The target was a NADAR domain-containing protein from Glomerellales.

Target sequence: MIKFNCAEQFMMLCKAARFSDYDRQRRIMATDSPKEQKRLAKLTVNFTEARWDEVKSQVVEAGNLAKFNQNIHLQRKLLATGDRILCEAASRDRVWGIGYTAKHAMSQRKHWGENRLGKALMAVRTRLREAEEEQRRVERPWEYEVSRVTGT

Starting nanobody, numbered sequentially along the chain: EVQLLESGGGLVQPGGSLRLSCAASGRTSLIQAMGWFRQAPGKGREFVATIMRVIDITYYGDSVKGRFTISRDNSKNTAYLQMNSLRAEDTAVYYCAADLDLFNDLSGDGGYGYWGQGTQVTVSS

All structures and binding effects were computed rather than measured, and may be mistaken.

The first mutant changed nanobody leucine 30 to isoleucine, isoleucine 55 to valine and asparagine 104 to leucine. Leu30 had touched target Leu65 and Ala131, Ile55 had met target Cys14, Arg18 and Val55, and Asn104 had grazed target Ile2 and Lys3. The predicted verdict was a loss, so the starting design remained the reference. Positions 30 and 104 kept their partners, but the shorter valine reached only Cys14, and binder Ser29 lost its hydrogen bonds to target Glu134. Either loss could have contributed.

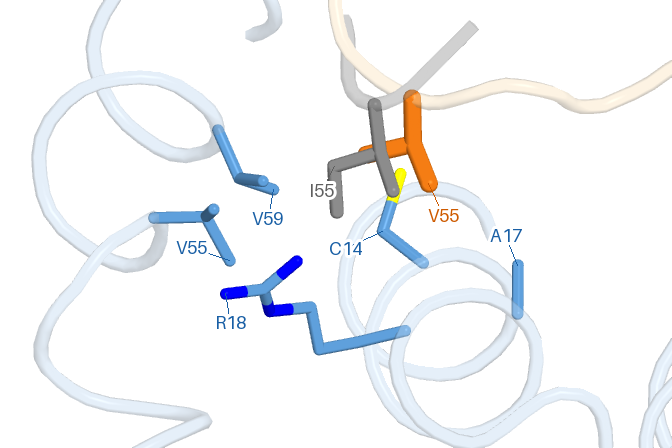
Isoleucine 55 to valine near target Cys14, Arg18 and Val55, with the old side chain gray, the new one orange and target residues blue. Each close-up shows one of several predicted models, with close polar atoms joined by dashes; the text goes by what most predictions agree on, which may be fewer bonds.

Serine 107 to asparagine altered a CDR3 residue that lay against target Ile2 and hydrogen-bonded to its backbone. On the target, this was modelled as a probable wash, and the reference stood. Asn107 held no stable contact, suggesting that the serine's interactions were dispensable.

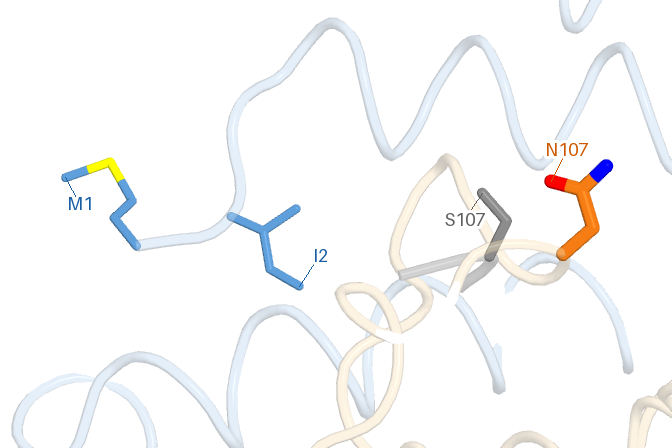
Serine 107 to asparagine beside target Met1 and Ile2.

Isoleucine 55 to leucine revisited the CDR2 position facing the target's helical residues Cys14, Arg18 and Val55. Predicted affinity rose, and this mutant became the reference. Leucine retained all three partners, while neighbouring binder Val54 gained target Cys14 and Ala62. Moving the side-chain branch away from the backbone probably let the same hydrophobic volume fit better.

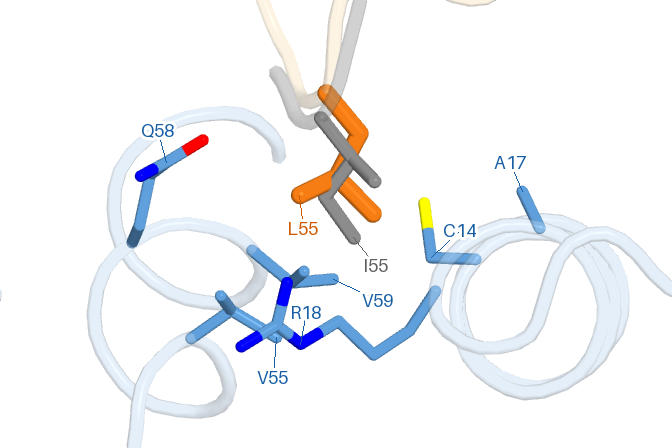
Isoleucine 55 to leucine among target Cys14, Arg18, Val55 and Val59.

Arginine 27 to serine was paired with serine 107 to alanine. Arg27, in CDR1, had rested on target Ala131 and Gln135, and Ser107 on target Ile2. As far as binding the target went, the pair was predicted to be neutral, and it was not retained. Ser27 kept only Ala131, while Ala107 touched target Met1 and Ile2 without the hydrogen bond, again suggesting little need for that hydroxyl.

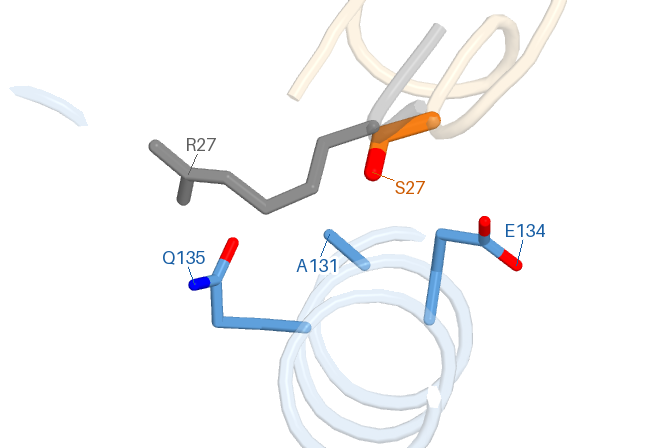
Arginine 27 to serine near target Ala131 and Gln135.

The next mutant combined serine 29 to proline, arginine 53 to tyrosine and aspartate 101 to asparagine. Ser29 had hydrogen-bonded to target Arg127 and Glu134, Arg53 had lain against that same arginine, and the Asp101 backbone had bonded to target Gln70. The computed verdict was a gain, and all three mutations entered the reference. Pro29 kept a backbone bond to Arg127 and lay along target Glu130, Ala131 and Glu134. Tyr53 had no persistent contact, and Asn101 still touched Gln70. Proline may have stiffened CDR1, and removing Arg53 may have relieved repulsion between positive charges, but neither effect was isolated.

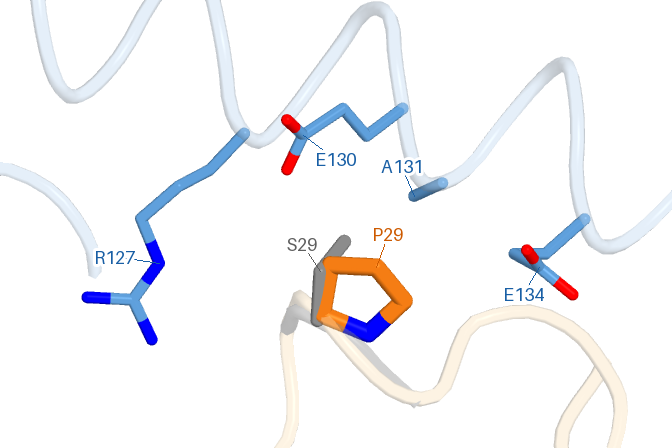
Serine 29 to proline beside target Arg127, Glu130, Ala131 and Glu134.

Arginine 27 to asparagine, proline 29 to serine and tyrosine 59 to isoleucine followed. Arg27 and Pro29 had lined the target helix around Ala131, and Tyr59 had touched target Ile2. The prediction was a large impairment on the target, and the mutant was dropped. Asn27 hydrogen-bonded to target Gln135 and Ser29 to target Arg127, but the proline's packing disappeared, and both Ile59 and binder Phe47 were out of contact with Ile2. The polar bonds apparently could not replace the lost nonpolar packing.

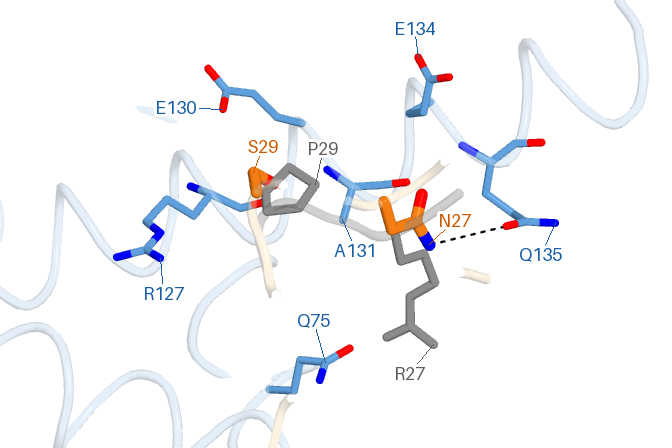
Proline 29 to serine and arginine 27 to asparagine near target Arg127, Ala131 and Gln135.

Isoleucine 31 to phenylalanine, threonine 50 to methionine and asparagine 104 to tryptophan enlarged three peripheral residues. Ile31 had only brushed target Arg127, and the other two target Ile2, with Asn104 also near Lys3. Predicted affinity fell sharply, leaving the reference unchanged. None of the larger side chains made substantial contact, and binder Asp105 lost its bond to the Ile2 backbone and its contact with Lys3. The added bulk may have disturbed the loops.

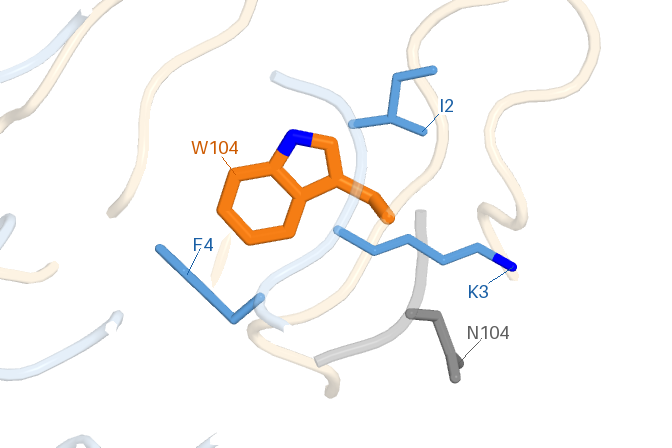
Asparagine 104 to tryptophan near target Ile2, Lys3 and Phe4.

Leucine 55 to tyrosine replaced the side chain lying against target Cys14, Arg18 and Val55. For binding, the mutation was predicted to be detrimental, and leucine stayed. Tyr55 kept those partners, added target Ala17 and Val59, and hydrogen-bonded to the Cys14 backbone. These contacts did not explain the result, although a large ring with a polar tip may have been costly to accommodate.

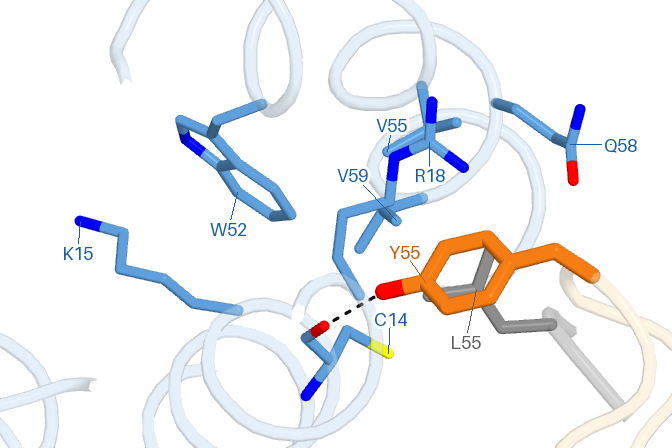
Leucine 55 to tyrosine among target Cys14, Arg18, Val55 and Val59.

Valine 54 to aspartate was combined with phenylalanine 103 to glutamine. Val54 had contacted target Phe10, Cys14, Val59 and Ala62, and Phe103, in CDR3, target Phe4, Phe10 and Ala66. The predicted verdict was a heavy loss, and the reference was kept. The mutant could not be placed reliably on the target, so its contacts were unknown. Burying charged and polar groups against this hydrophobic patch was probably unfavourable.

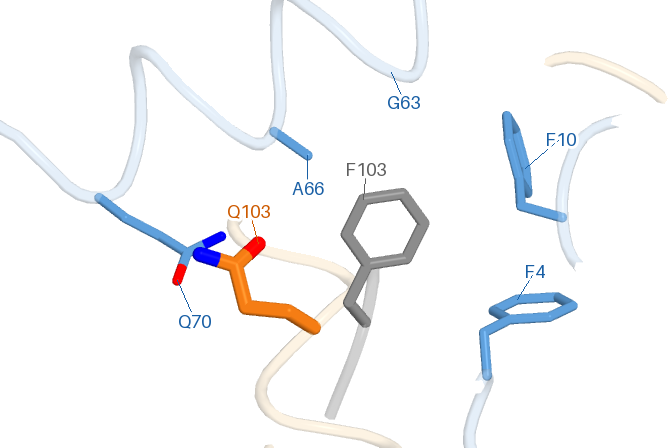
Phenylalanine 103 to glutamine, overlaid on the reference pose, near target Phe4, Phe10 and Ala66.

Another mutant carried proline 29 to alanine, methionine 52 to leucine and leucine 55 to glycine. Pro29 had covered target Glu130, Ala131 and Glu134, Met52 target Phe4 and Phe10, and Leu55 the site around target Cys14. On the target, this was modelled as a probable impairment and was set aside. Ala29 stayed against its helix, but Leu52 kept only Phe4 and Gly55 made no lasting contact. Reduced hydrophobic packing by CDR2 was a plausible cause.

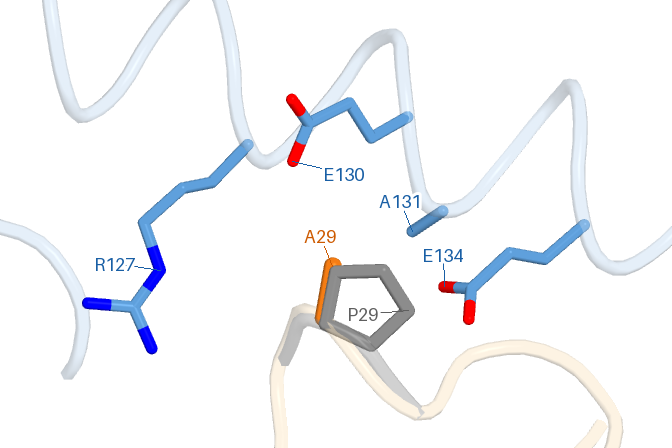
Proline 29 to alanine beside target Arg127, Ala131 and Glu134.

Alanine 33 to valine and aspartate 99 to serine changed residues in CDR1 and CDR3 that had no stable target contact. Computed affinity went up, making this mutant the reference. Neither new residue engaged the target either. Elsewhere, binder Gln32, Leu102 and Phe103 gained target Ala66, Phe4 and Ala7, respectively, while some other contacts lapsed. An indirect effect on loop shape was possible, but the contacts offered no clear explanation.

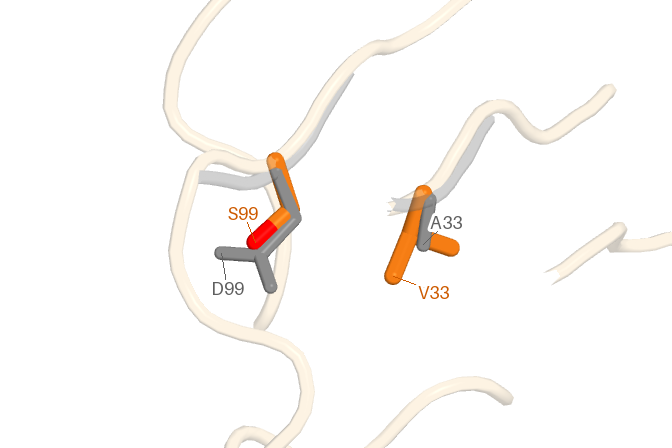
Alanine 33 to valine and aspartate 99 to serine, with no target residue near enough to be drawn.

Leucine 55 to phenylalanine accompanied phenylalanine 103 to isoleucine. In the reference, Leu55 touched target Cys14, Val55 and Val59, and Phe103 spanned target Phe4, Ala7, Phe10, Gly63 and Ala66. As far as binding went, the pair was predicted to be strongly detrimental and was discarded. Phe55 kept the leucine's partners and added target Gln58, whereas Ile103 held none. Vacating the Phe103 site seemed the likelier cause, though a ring at position 55 may also have hurt.

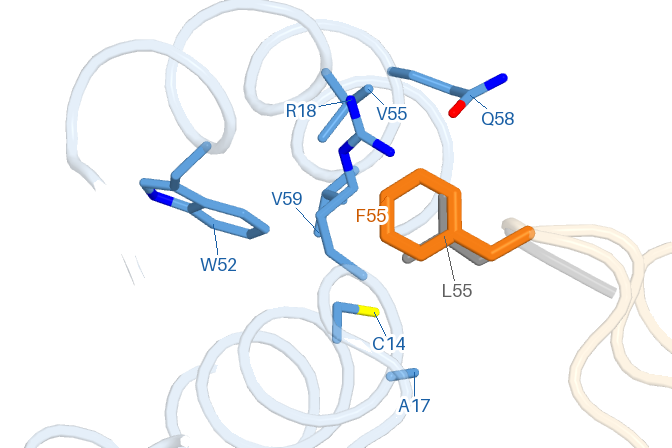
Leucine 55 to phenylalanine among target Cys14, Val55, Gln58 and Val59.

Leucine 30 to isoleucine, tyrosine 59 to aspartate and phenylalanine 103 to leucine came next. Leu30 had lain against target Arg127, Leu128 and Ala131, Tyr59 against target Ile2, and Phe103 in the patch around target Phe10. The computed verdict was a loss, and nothing was carried forward. Ile30 added packing against target Leu65 and Asn69, but Asp59 left Ile2, and Leu103 reached only target Cys6 and Phe10. Removing the two aromatic rings probably outweighed any benefit at position 30.

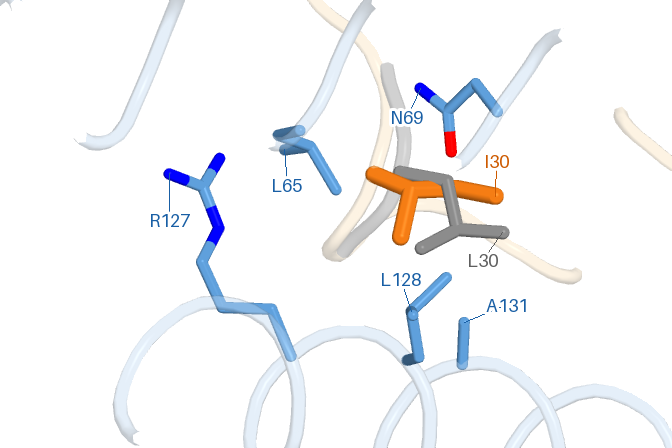
Leucine 30 to isoleucine among target Leu65, Asn69, Arg127, Leu128 and Ala131.

Glycine 26 to aspartate, glutamine 32 to methionine and valine 54 to glutamine were made together. Gly26 had skimmed the target helix near Glu134, Gln32 had hydrogen-bonded to the backbone of target Ala62, and Val54 had touched target Phe10, Val59 and Ala62. A severe impairment on the target was predicted, and the reference stood. Asp26 had no steady partner, Met32 packed without the hydrogen bond, and Gln54 lost Val59. Binder Arg27 also lost its contacts, including a salt bridge to target Glu132. An acid near an acidic helix and an amide in a nonpolar site were both plausible liabilities.

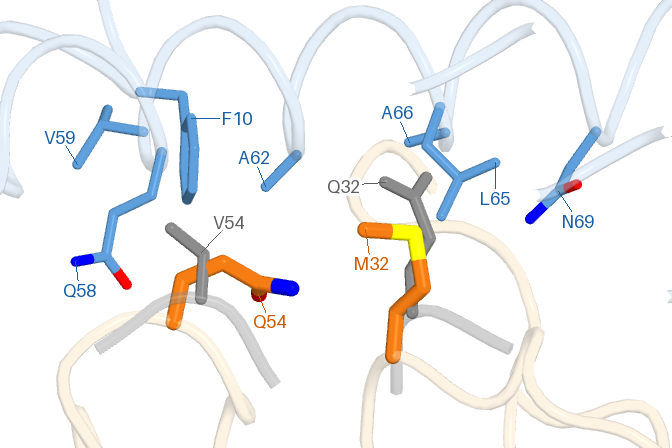
Glutamine 32 to methionine and valine 54 to glutamine near target Phe10, Val59, Ala62 and Leu65.

Leucine 100 to phenylalanine altered a CDR3 residue that touched target Asn69 and bonded to it through the backbone. Predicted affinity was essentially flat, and leucine was kept. Phe100 made the same interactions, as might be expected where the hydrogen bond did not involve the binder's side chain.

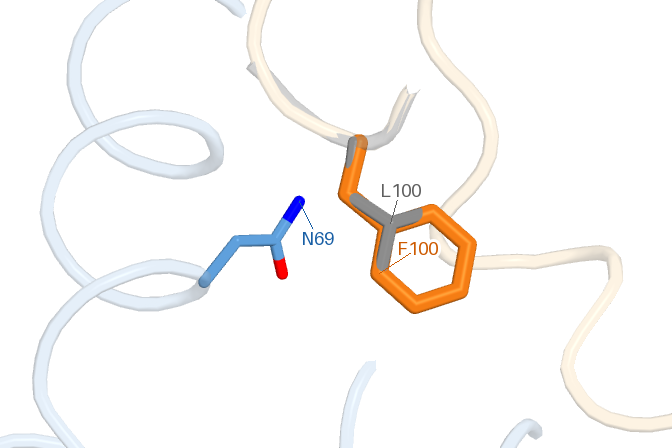
Leucine 100 to phenylalanine beside target Asn69.

Asparagine 101 to aspartate was paired with phenylalanine 103 to leucine. Asn101 had hydrogen-bonded to target Gln70, and Phe103 had sat among target Phe4, Phe10 and Ala66. For binding the target, the pair was computed to be detrimental and was not adopted. Asp101 preserved the bond, but Leu103 merely grazed target Lys3, Phe4 and Gln70. This pointed to the missing ring, without excluding a cost from the added charge.

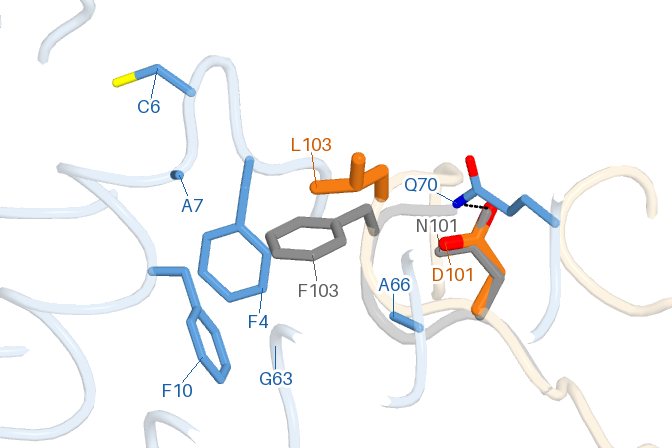
Phenylalanine 103 to leucine and asparagine 101 to aspartate near target Phe4, Phe10, Ala66 and Gln70.

Valine 54 to threonine and isoleucine 57 to phenylalanine both lay in CDR2. Val54 had met target Phe10, Val59 and Ala62, and Ile57 target Leu13 and Ala17. On the target, they were modelled as a probable impairment, and the reference remained. Thr54 kept the valine's partners and Phe57 added target Cys14, while binder Met52 lost Phe10. A hydroxyl in nonpolar surroundings or crowding by the ring could have been responsible.

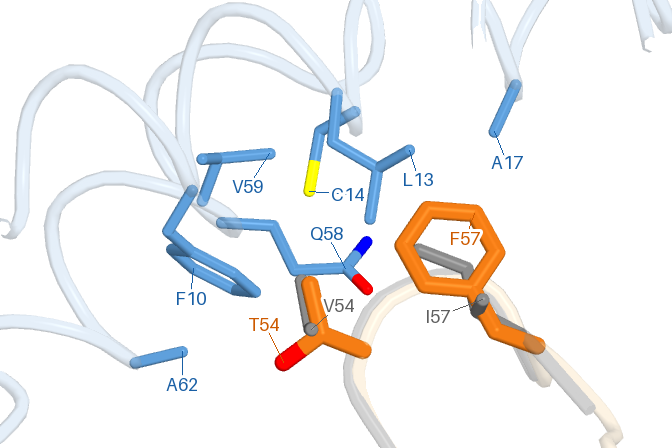
Valine 54 to threonine and isoleucine 57 to phenylalanine near target Phe10, Leu13, Ala17 and Val59.

The best design overall carried serine 29 to proline, alanine 33 to valine, arginine 53 to tyrosine, isoleucine 55 to leucine, aspartate 99 to serine and aspartate 101 to asparagine. It was predicted to bind far better than the starting nanobody, with a confidently modelled interface.

Final sequence: EVQLLESGGGLVQPGGSLRLSCAASGRTPLIQVMGWFRQAPGKGREFVATIMYVLDITYYGDSVKGRFTISRDNSKNTAYLQMNSLRAEDTAVYYCAASLNLFNDLSGDGGYGYWGQGTQVTVSS

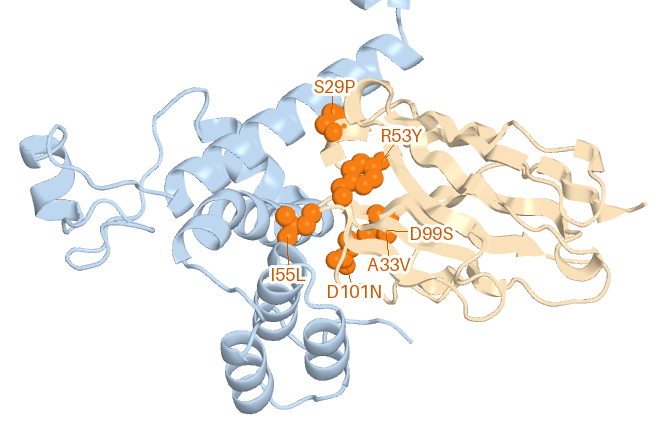
The final complex, with the target pale blue, the binder pale orange and side chains that differ from the start as orange spheres.

The predictions favoured a binder that covered the hydrophobic surface around target Phe4, Phe10, Cys14, Val59 and Ala62 with closely fitting nonpolar side chains. These were an aromatic Phe103, a compact Val54 and a leucine at 55, supported by Met52, Ile57 and Leu102. Only the preference at 55, over isoleucine and tyrosine, rested on single mutations, but every mutant that replaced Val54 or Phe103 fared worse. Around this core, the favoured designs placed Pro29 against the target helix bearing Ala131, an uncharged residue at 53 near target Arg127, and Val33 with Ser99 away from direct contact. They also kept binder Tyr59 against target Ile2, the bonds from binder Asp105 and Leu106 to the Ile2 backbone, and the bond from binder Gln32 to target Ala62. Binder positions 100 and 107 tolerated the changes tried. The predictions disfavoured mutants with polar groups in the core, smaller or aromatic residues at 55, or bulk added jointly at 31, 50 and 104, and additional contacts did not by themselves mean better predicted binding.